The starting design is a nanobody that sets its CDR loops against a helical patch and neighboring loops of a thioredoxin-like fold protein from Chloroflexota, possibly one domain of a longer chain.

Target: MTIIFSENLCCYSCLEFEMKSVKLFVCSGCSECEAAITFMEMWQQTHPNCDTQIVSIFDDPREVVILGIKSTPALVIDDELIGQELSVEALDRHLKQVFDIAT

Starting nanobody: QVQLQESGGGLVQAGGSLRLSCAASRSLTRPSATNWYRQPPGMQRELVATIKYDGSTSYADSVKGRFTISRDRARNTVYLQMNSLKPEDTGVYYCNAIEVRPGTSRFDTYWGQGTQVTVSS

Backbone model:
Amino acid sequence: MTIIFSENLCCYSCLEFEMKSVKLFVCSGCSECEAAITFMEMWQQTHPNCDTQIVSIFDDPREVVILGIKSTPALVIDDELIGQELSVEALDRHLKQVFDIAT
Amino acid sequence: QVQLQESGGGLVQAGGSLRLSCAASRSLTRPSATNWYRQPPGMQRELVATIKYDGSTSYADSVKGRFTISRDRARNTVYLQMNSLKPEDTGVYYCNAIEVRPGTSRFDTYWGQGTQVTVSS
């Protein structure tokens, strides 16, 4: 199938690639945000199948309001609030649950 | 705690102008932002414009070039100047603020009660 879509290149990963939107909402002065940002930067490098963004609450105020985010760091996946005021441990646990769903 | 009060709504003919005001009961602290939303009849509330504490602004594509958000810090008031109004701009306009509690990971969200804008053809 991939050959049909891209100049005789096998785009197998494109066809199987599940583009999930992963957003980490942050603000300055947030005690857990620096560690969470570092973790998410590593997540982004190791999970190319995700569209990962680190977003200030002031750069996406619509989503902050709609999802009822009240604290940072907040994790949003495919426009669903997964958790907020997250430690790195909780952030890691949530991501594993969402992306490691299998048998 | 911040109370937000909108004013300046009303009935205007297409092509006309209105200026909305959002008065805050105190000055907002850094970091913060003030937003204007609108809710057209039978539709969901949508973001129209933002002014951040540092003065930077952004706009929805549907209002760029026609609407201007600005702030008078001395009066704790944010304005939305609406020019070249269209019937599609009809709705309830809401003022909203997001303010981070200094030194914490938490922030508060405040809403005004809304002001009706009706643009007749």
């Amino acid at each position: 199938m991939t050959i049909i879509f891209s100049e005789n290149l096998c785009c197998y990963s494109c066809l199987e690639f599940e583009m999930k939107s992963v957003k980490l909402f942050v603000c300055s002065g947030c005690s857990e945000c620096e560690a969470a940002i570092t973790f998410m930067e590593m997540w982004q490098q190791t999970h190319p199948n995700c569209d990962t963004q680190i977003v200030s609450i002031f750069d996406d105020p619509r989503e902050v309001v709609i999802l009822g985010i009240k604290s940072t760091p907040a994790l949003v996946i495919d426009d669903e609030l997964i958790g907020q005021e997250l430690s790195v441990e909780a952030l890691d646990r949530h991501l594993k649950q969402v992306f490691d769903i299998a048998t | 705690q911040v109370q937000l009060q909108e004013s300046g709504g009303g009935l205007v003919q297409a092509g006309g102008s209105l200026r909305l005001s959002c008065a805050a009961s105190r000055s907002l602290t850094r970091p913060s932002a003030t937003n204007w939303y609108r809710q057209p009849p039978g539709m969901q509330r949508e973001l129209v414009a933002t002014i951040k504490y540092d003065g930077s602004t952004s706009y929805a594509d549907s209002v760029k070039g026609r609407f201007t958000i600005s702030r008078d810090r001395a009066r704790n008031t944010v304005y939305l100047q609406m020019n070249s109004l269209k019937p599609e701009d009809t709705g309830v306009y809401y003022c909203n603020a997001i303010e981070v509690r200094p030194g914490t990971s938490r922030f508060d969200t405040y809403w005004g009660q809304g002001t009706q804008v009706t643009v007749s053809s």

The structures are models, and every statement about binding is a prediction drawn from them, not a measurement. Numbering runs sequentially along each chain, without an antibody scheme.

The binder's P31, A33, K52, I98 and V100 gather around target F58, and K52 also forms a salt bridge with target D59. Binder N35 and I98 rest on target P61, and framework W111 on target V65. In CDR3, F107 lies against target I57, V64 and I69 through T72, pairing its backbone with K70. Binder S105 hydrogen-bonds to target T72 and E85, and binder R106 forms a salt bridge with E85. This design is the first baseline.

The first candidate combines S to T at position 32, K to R at 52 and F to L at 107. Predicted affinity decreases. T32 gains packing on target I57 and F58, but R52 trades the D59 salt bridge for a hydrogen bond to the F58 backbone, and L107 reaches less of the target. Binder P31 and I98 also lose packing. No single mutation can be blamed.

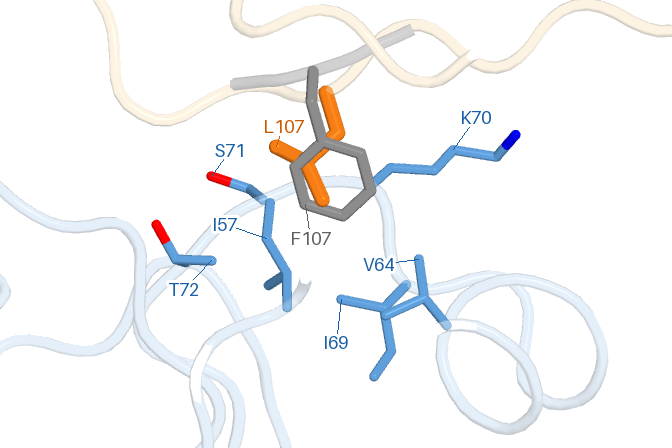
F to L at 107 beside target I57, V64 and I69 through T72, with the old side chain gray, the new one orange and target residues blue. Each close-up shows one of several predicted models, with close polar atoms joined by dashes; a bond that most other predictions lack is treated as absent in the text.

With T to S at position 109, predicted binding is essentially unchanged. The threonine only grazes target V65 and the serine makes no lasting contact, so there seems little to lose.

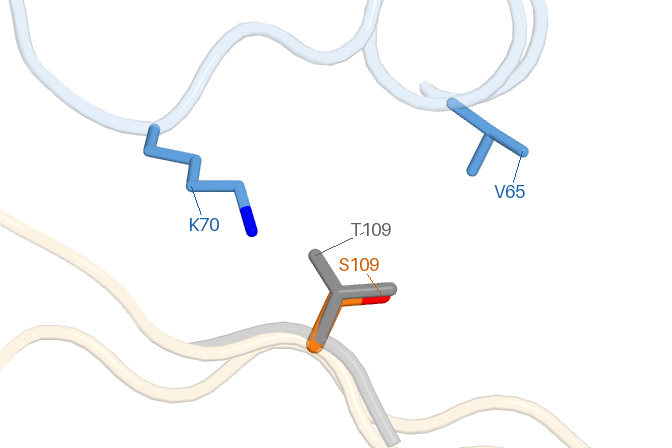
T to S at 109, with target V65 and K70.

F to Y at position 107 makes predicted binding much weaker, and the complex no longer models reliably. The phenylalanine sits among target I57, V64 and I69, where an added hydroxyl probably finds neither room nor a polar partner.

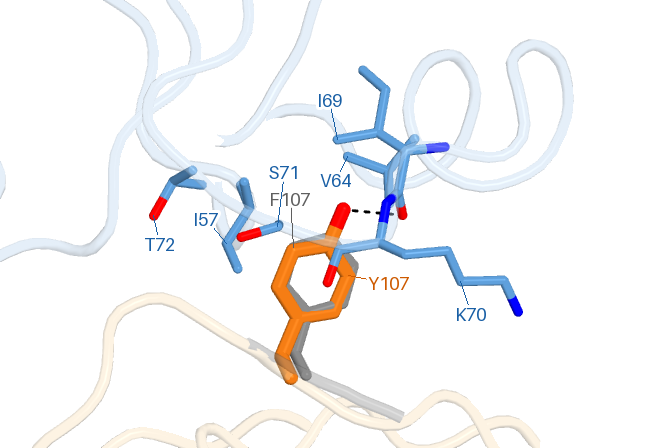
F to Y at 107, with target I57, V64 and I69 through T72.

Next comes S to G at position 105, and predicted affinity increases. The hydrogen bond to target E85 disappears, while the backbone bonds to T72 survive. Glycine may let the loop settle more comfortably against the target's main chain. G105 joins the baseline.

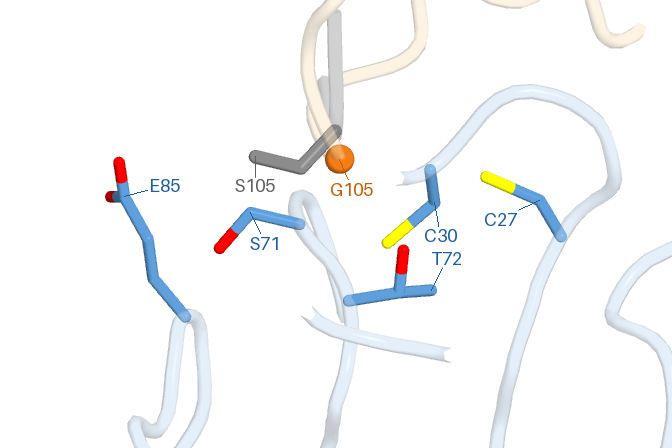
S to G at 105, with target C30, S71, T72 and E85.

A to V at position 33 scores below the baseline. Either side chain touches target F58, but binder F107 now loses its packing on T72. The extra bulk may shift the nanobody in this setting, though the local contacts don't explain the loss.

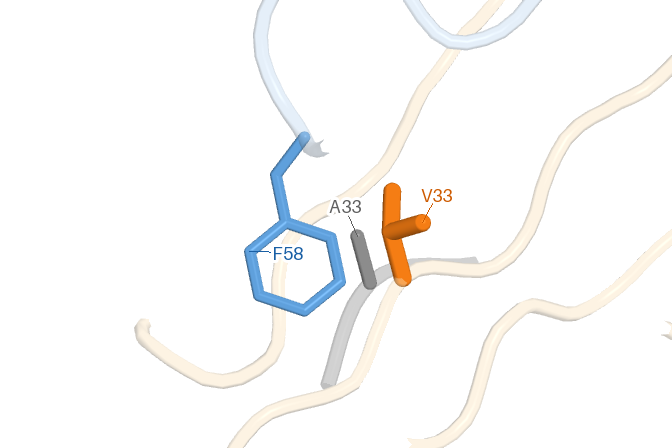
A to V at 33, with target F58.

Another candidate carries S to Y at position 32, N to M at 35, G to H at 103 and G to N at 105. Predicted binding is weaker. N105 keeps the backbone pairing with target T72 and adds contacts with target C30 and E32. Y32 still only brushes F58, M35 stays on P61, and H103 loses a faint contact with target G29. Binder V100 comes off F58, which may outweigh the gains.

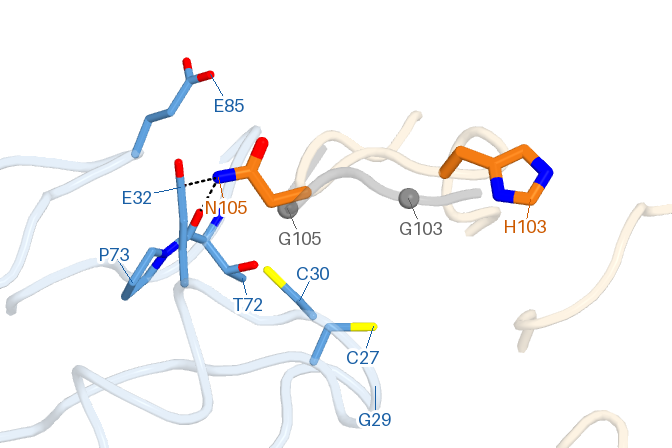
G to N at 105 and G to H at 103, with target G29, C30, E32 and T72.

Combining P to R at position 31, T to S at 104 and G to T at 105 decreases predicted affinity. R31 leaves target F58 for the backbone of S28, S104 loses light contact with the target's C27 loop, and binder F107 slips off T72. T105 adds packing on target C30 and T72 and bonds to S71, but these extra contacts do not carry the combination.

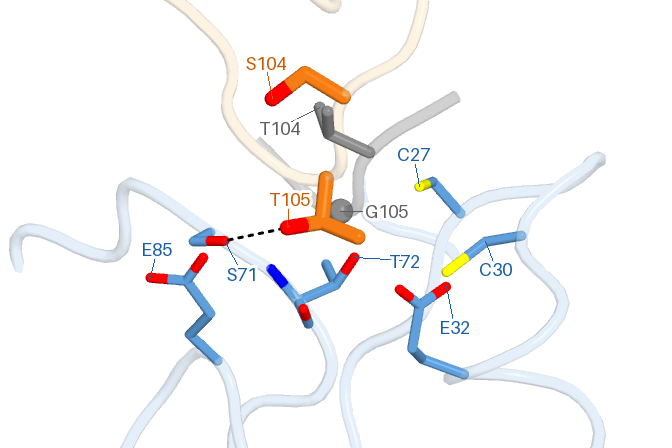
G to T at 105 and T to S at 104, with target C27, C30, S71 and T72.

P to L at position 31, S to M at 32 and T to A at 50 together score far below the baseline. All the original residues touch target F58, P31 most firmly. Larger side chains in CDR1 could crowd that ring, but there is no dependable model to check.

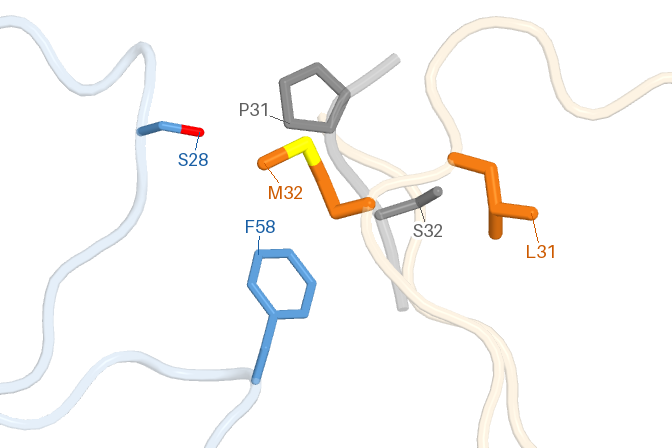
S to M at 32 and P to L at 31, with target S28 and F58.

With S to I at position 32, K to R at 52 and F to Y at 107, predicted binding is much weaker. The placement is too uncertain to read contacts. The tyrosine, already costly alone in the starting design, could account for this.

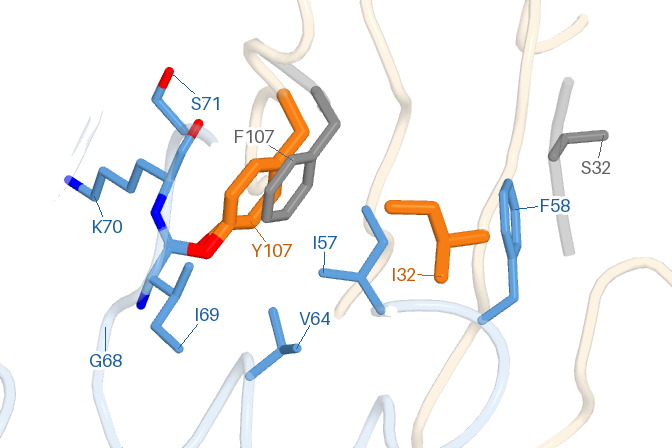
F to Y at 107 and S to I at 32, with target I57, F58, V64 and I69.

F to Y at position 107 is then tried alone on the G105 baseline. Predicted affinity decreases sharply, again without a credible complex. Glycine nearby evidently does not help this nonpolar site accept a hydroxyl.

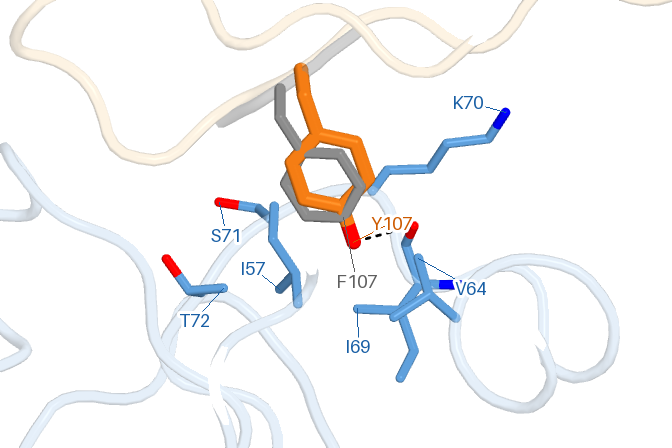
F to Y at 107, with target I57, V64, I69 and K70.

The next candidate has P to R at position 31, Y to F at 53 and V to D at 100, and it scores far below the baseline. R31 touches target F58 and hydrogen-bonds to S28, while neither aromatic at 53 holds the target. D100 still lies against target C27 and F58. Putting a carboxylate on that nonpolar surface is the likeliest cost, although it is not tested alone.

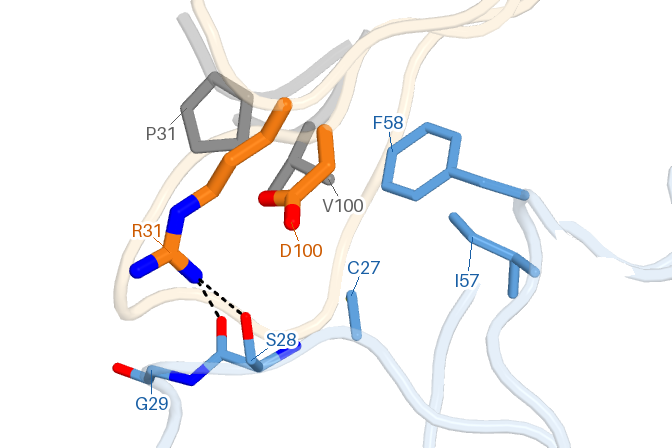
V to D at 100 and P to R at 31, with target C27, S28 and F58.

For A to F at position 33, predicted binding is much weaker and no trustworthy arrangement emerges. Alanine already touches target F58, so a whole ring probably cannot fit.

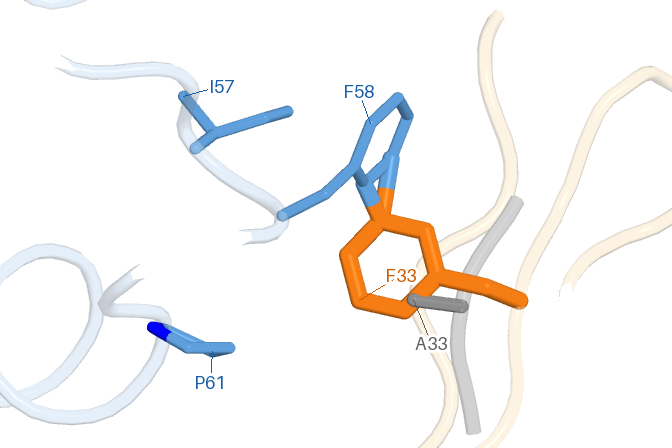
A to F at 33, with target I57, F58 and P61.

T to I at position 109 leaves predicted affinity about level. Isoleucine packs on target V65 where threonine only skims it, yet this position appears to matter little. The baseline keeps T109.

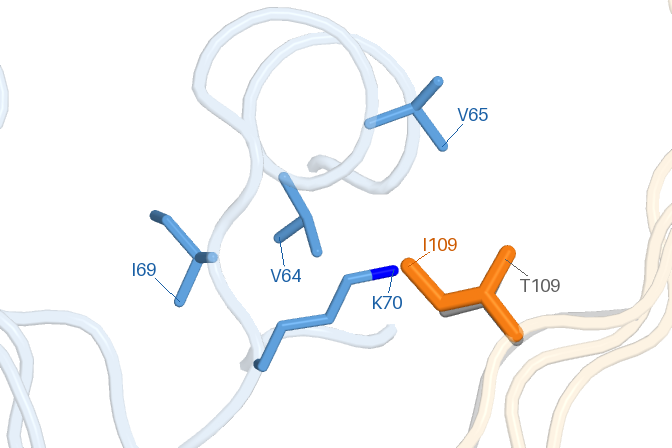
T to I at 109, with target V64, V65, I69 and K70.

A candidate with A to V at position 33, Y to G at 53 and F to L at 107 scores above the baseline. V33 stays on target F58, and G53, like the tyrosine, makes no steady contact. L107 keeps target I57, I69 and the K70 backbone bond but gives up V64, S71 and T72. Framework Y37 loses contacts it had with target P61 and R62.

These contacts don't explain the gain. Since V33 alone was unfavorable and L107 appeared in a losing combination, context seems to matter: perhaps the smaller residues at 53 or 107 let the nanobody accommodate valine. All three mutations enter the baseline.

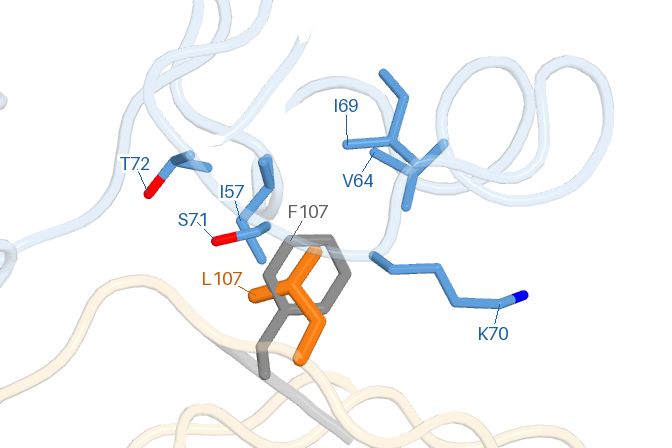
F to L at 107, with target I57, V64 and I69 through T72.

After P to E at position 31, predicted binding holds roughly steady. Packing on target F58 gives way to a hydrogen bond with S28, apparently an even exchange. P31 stays in the baseline.

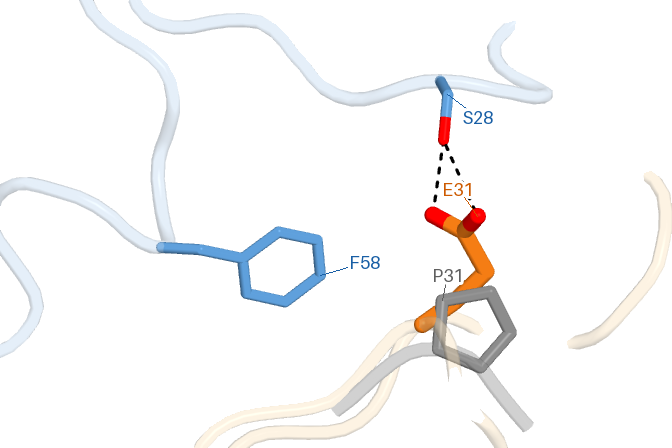
P to E at 31, with target S28 and F58.

T to F at position 29, P to E at 31, N to S at 35 and S to T at 56 come together, and predicted binding is stronger. E31 now both bonds to target S28 and packs on F58. The smaller S35 eases away from target P61 as binder V33 gains contact with it, and L107 picks up target S71. Binder positions 29 and 56 have no stable target contact before or after. Because E31 alone was neutral, the gain likely needs at least one companion mutation. All four are kept.

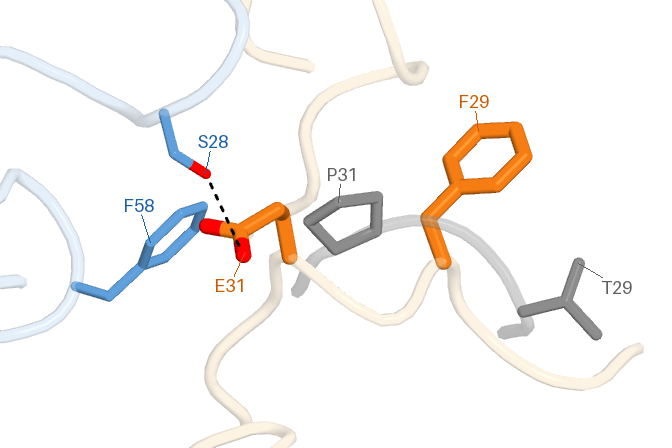
P to E at 31 and T to F at 29, with target S28 and F58.

This is the best design overall, with a confidently modeled interface and predicted binding far stronger than at the start.

Final nanobody: QVQLQESGGGLVQAGGSLRLSCAASRSLFRESVTSWYRQPPGMQRELVATIKGDGTTSYADSVKGRFTISRDRARNTVYLQMNSLKPEDTGVYYCNAIEVRPGTGRLDTYWGQGTQVTVSS

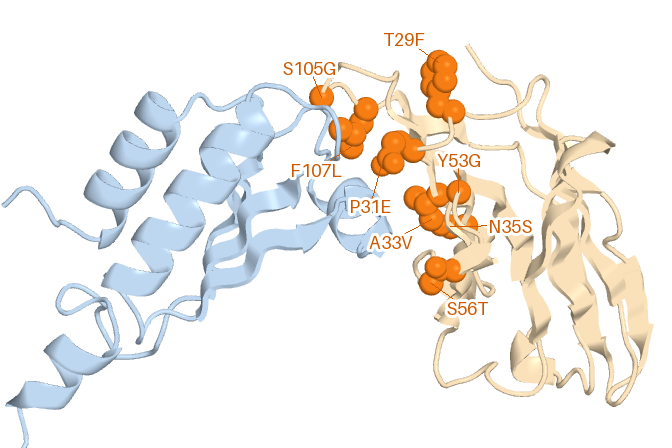
The whole final complex, with the target pale blue, the binder pale orange and side chains that differ from the start as orange spheres.

The predictions favor a binder that surrounds target F58 with compact nonpolar side chains, here at 33 and 100, and keeps K52 paired with target D59. Position 31 accepts proline or a glutamate that reaches target S28. Binder V33 and I98 cover target P61, while framework L47 and W111 meet target R62 and V65. In CDR3, the models prefer glycine at 105, bonding through its backbone to target S71 and T72. They also want leucine or phenylalanine at 107, packed on target I57 and I69 and paired with the K70 backbone.

They argue against tyrosine at 107 and a ring at 33 and, less certainly, against aspartate at 100 or arginine at 31 or 52. Extra packing at 109 brings no clear benefit, and valine at 33 is favored only alongside other mutations.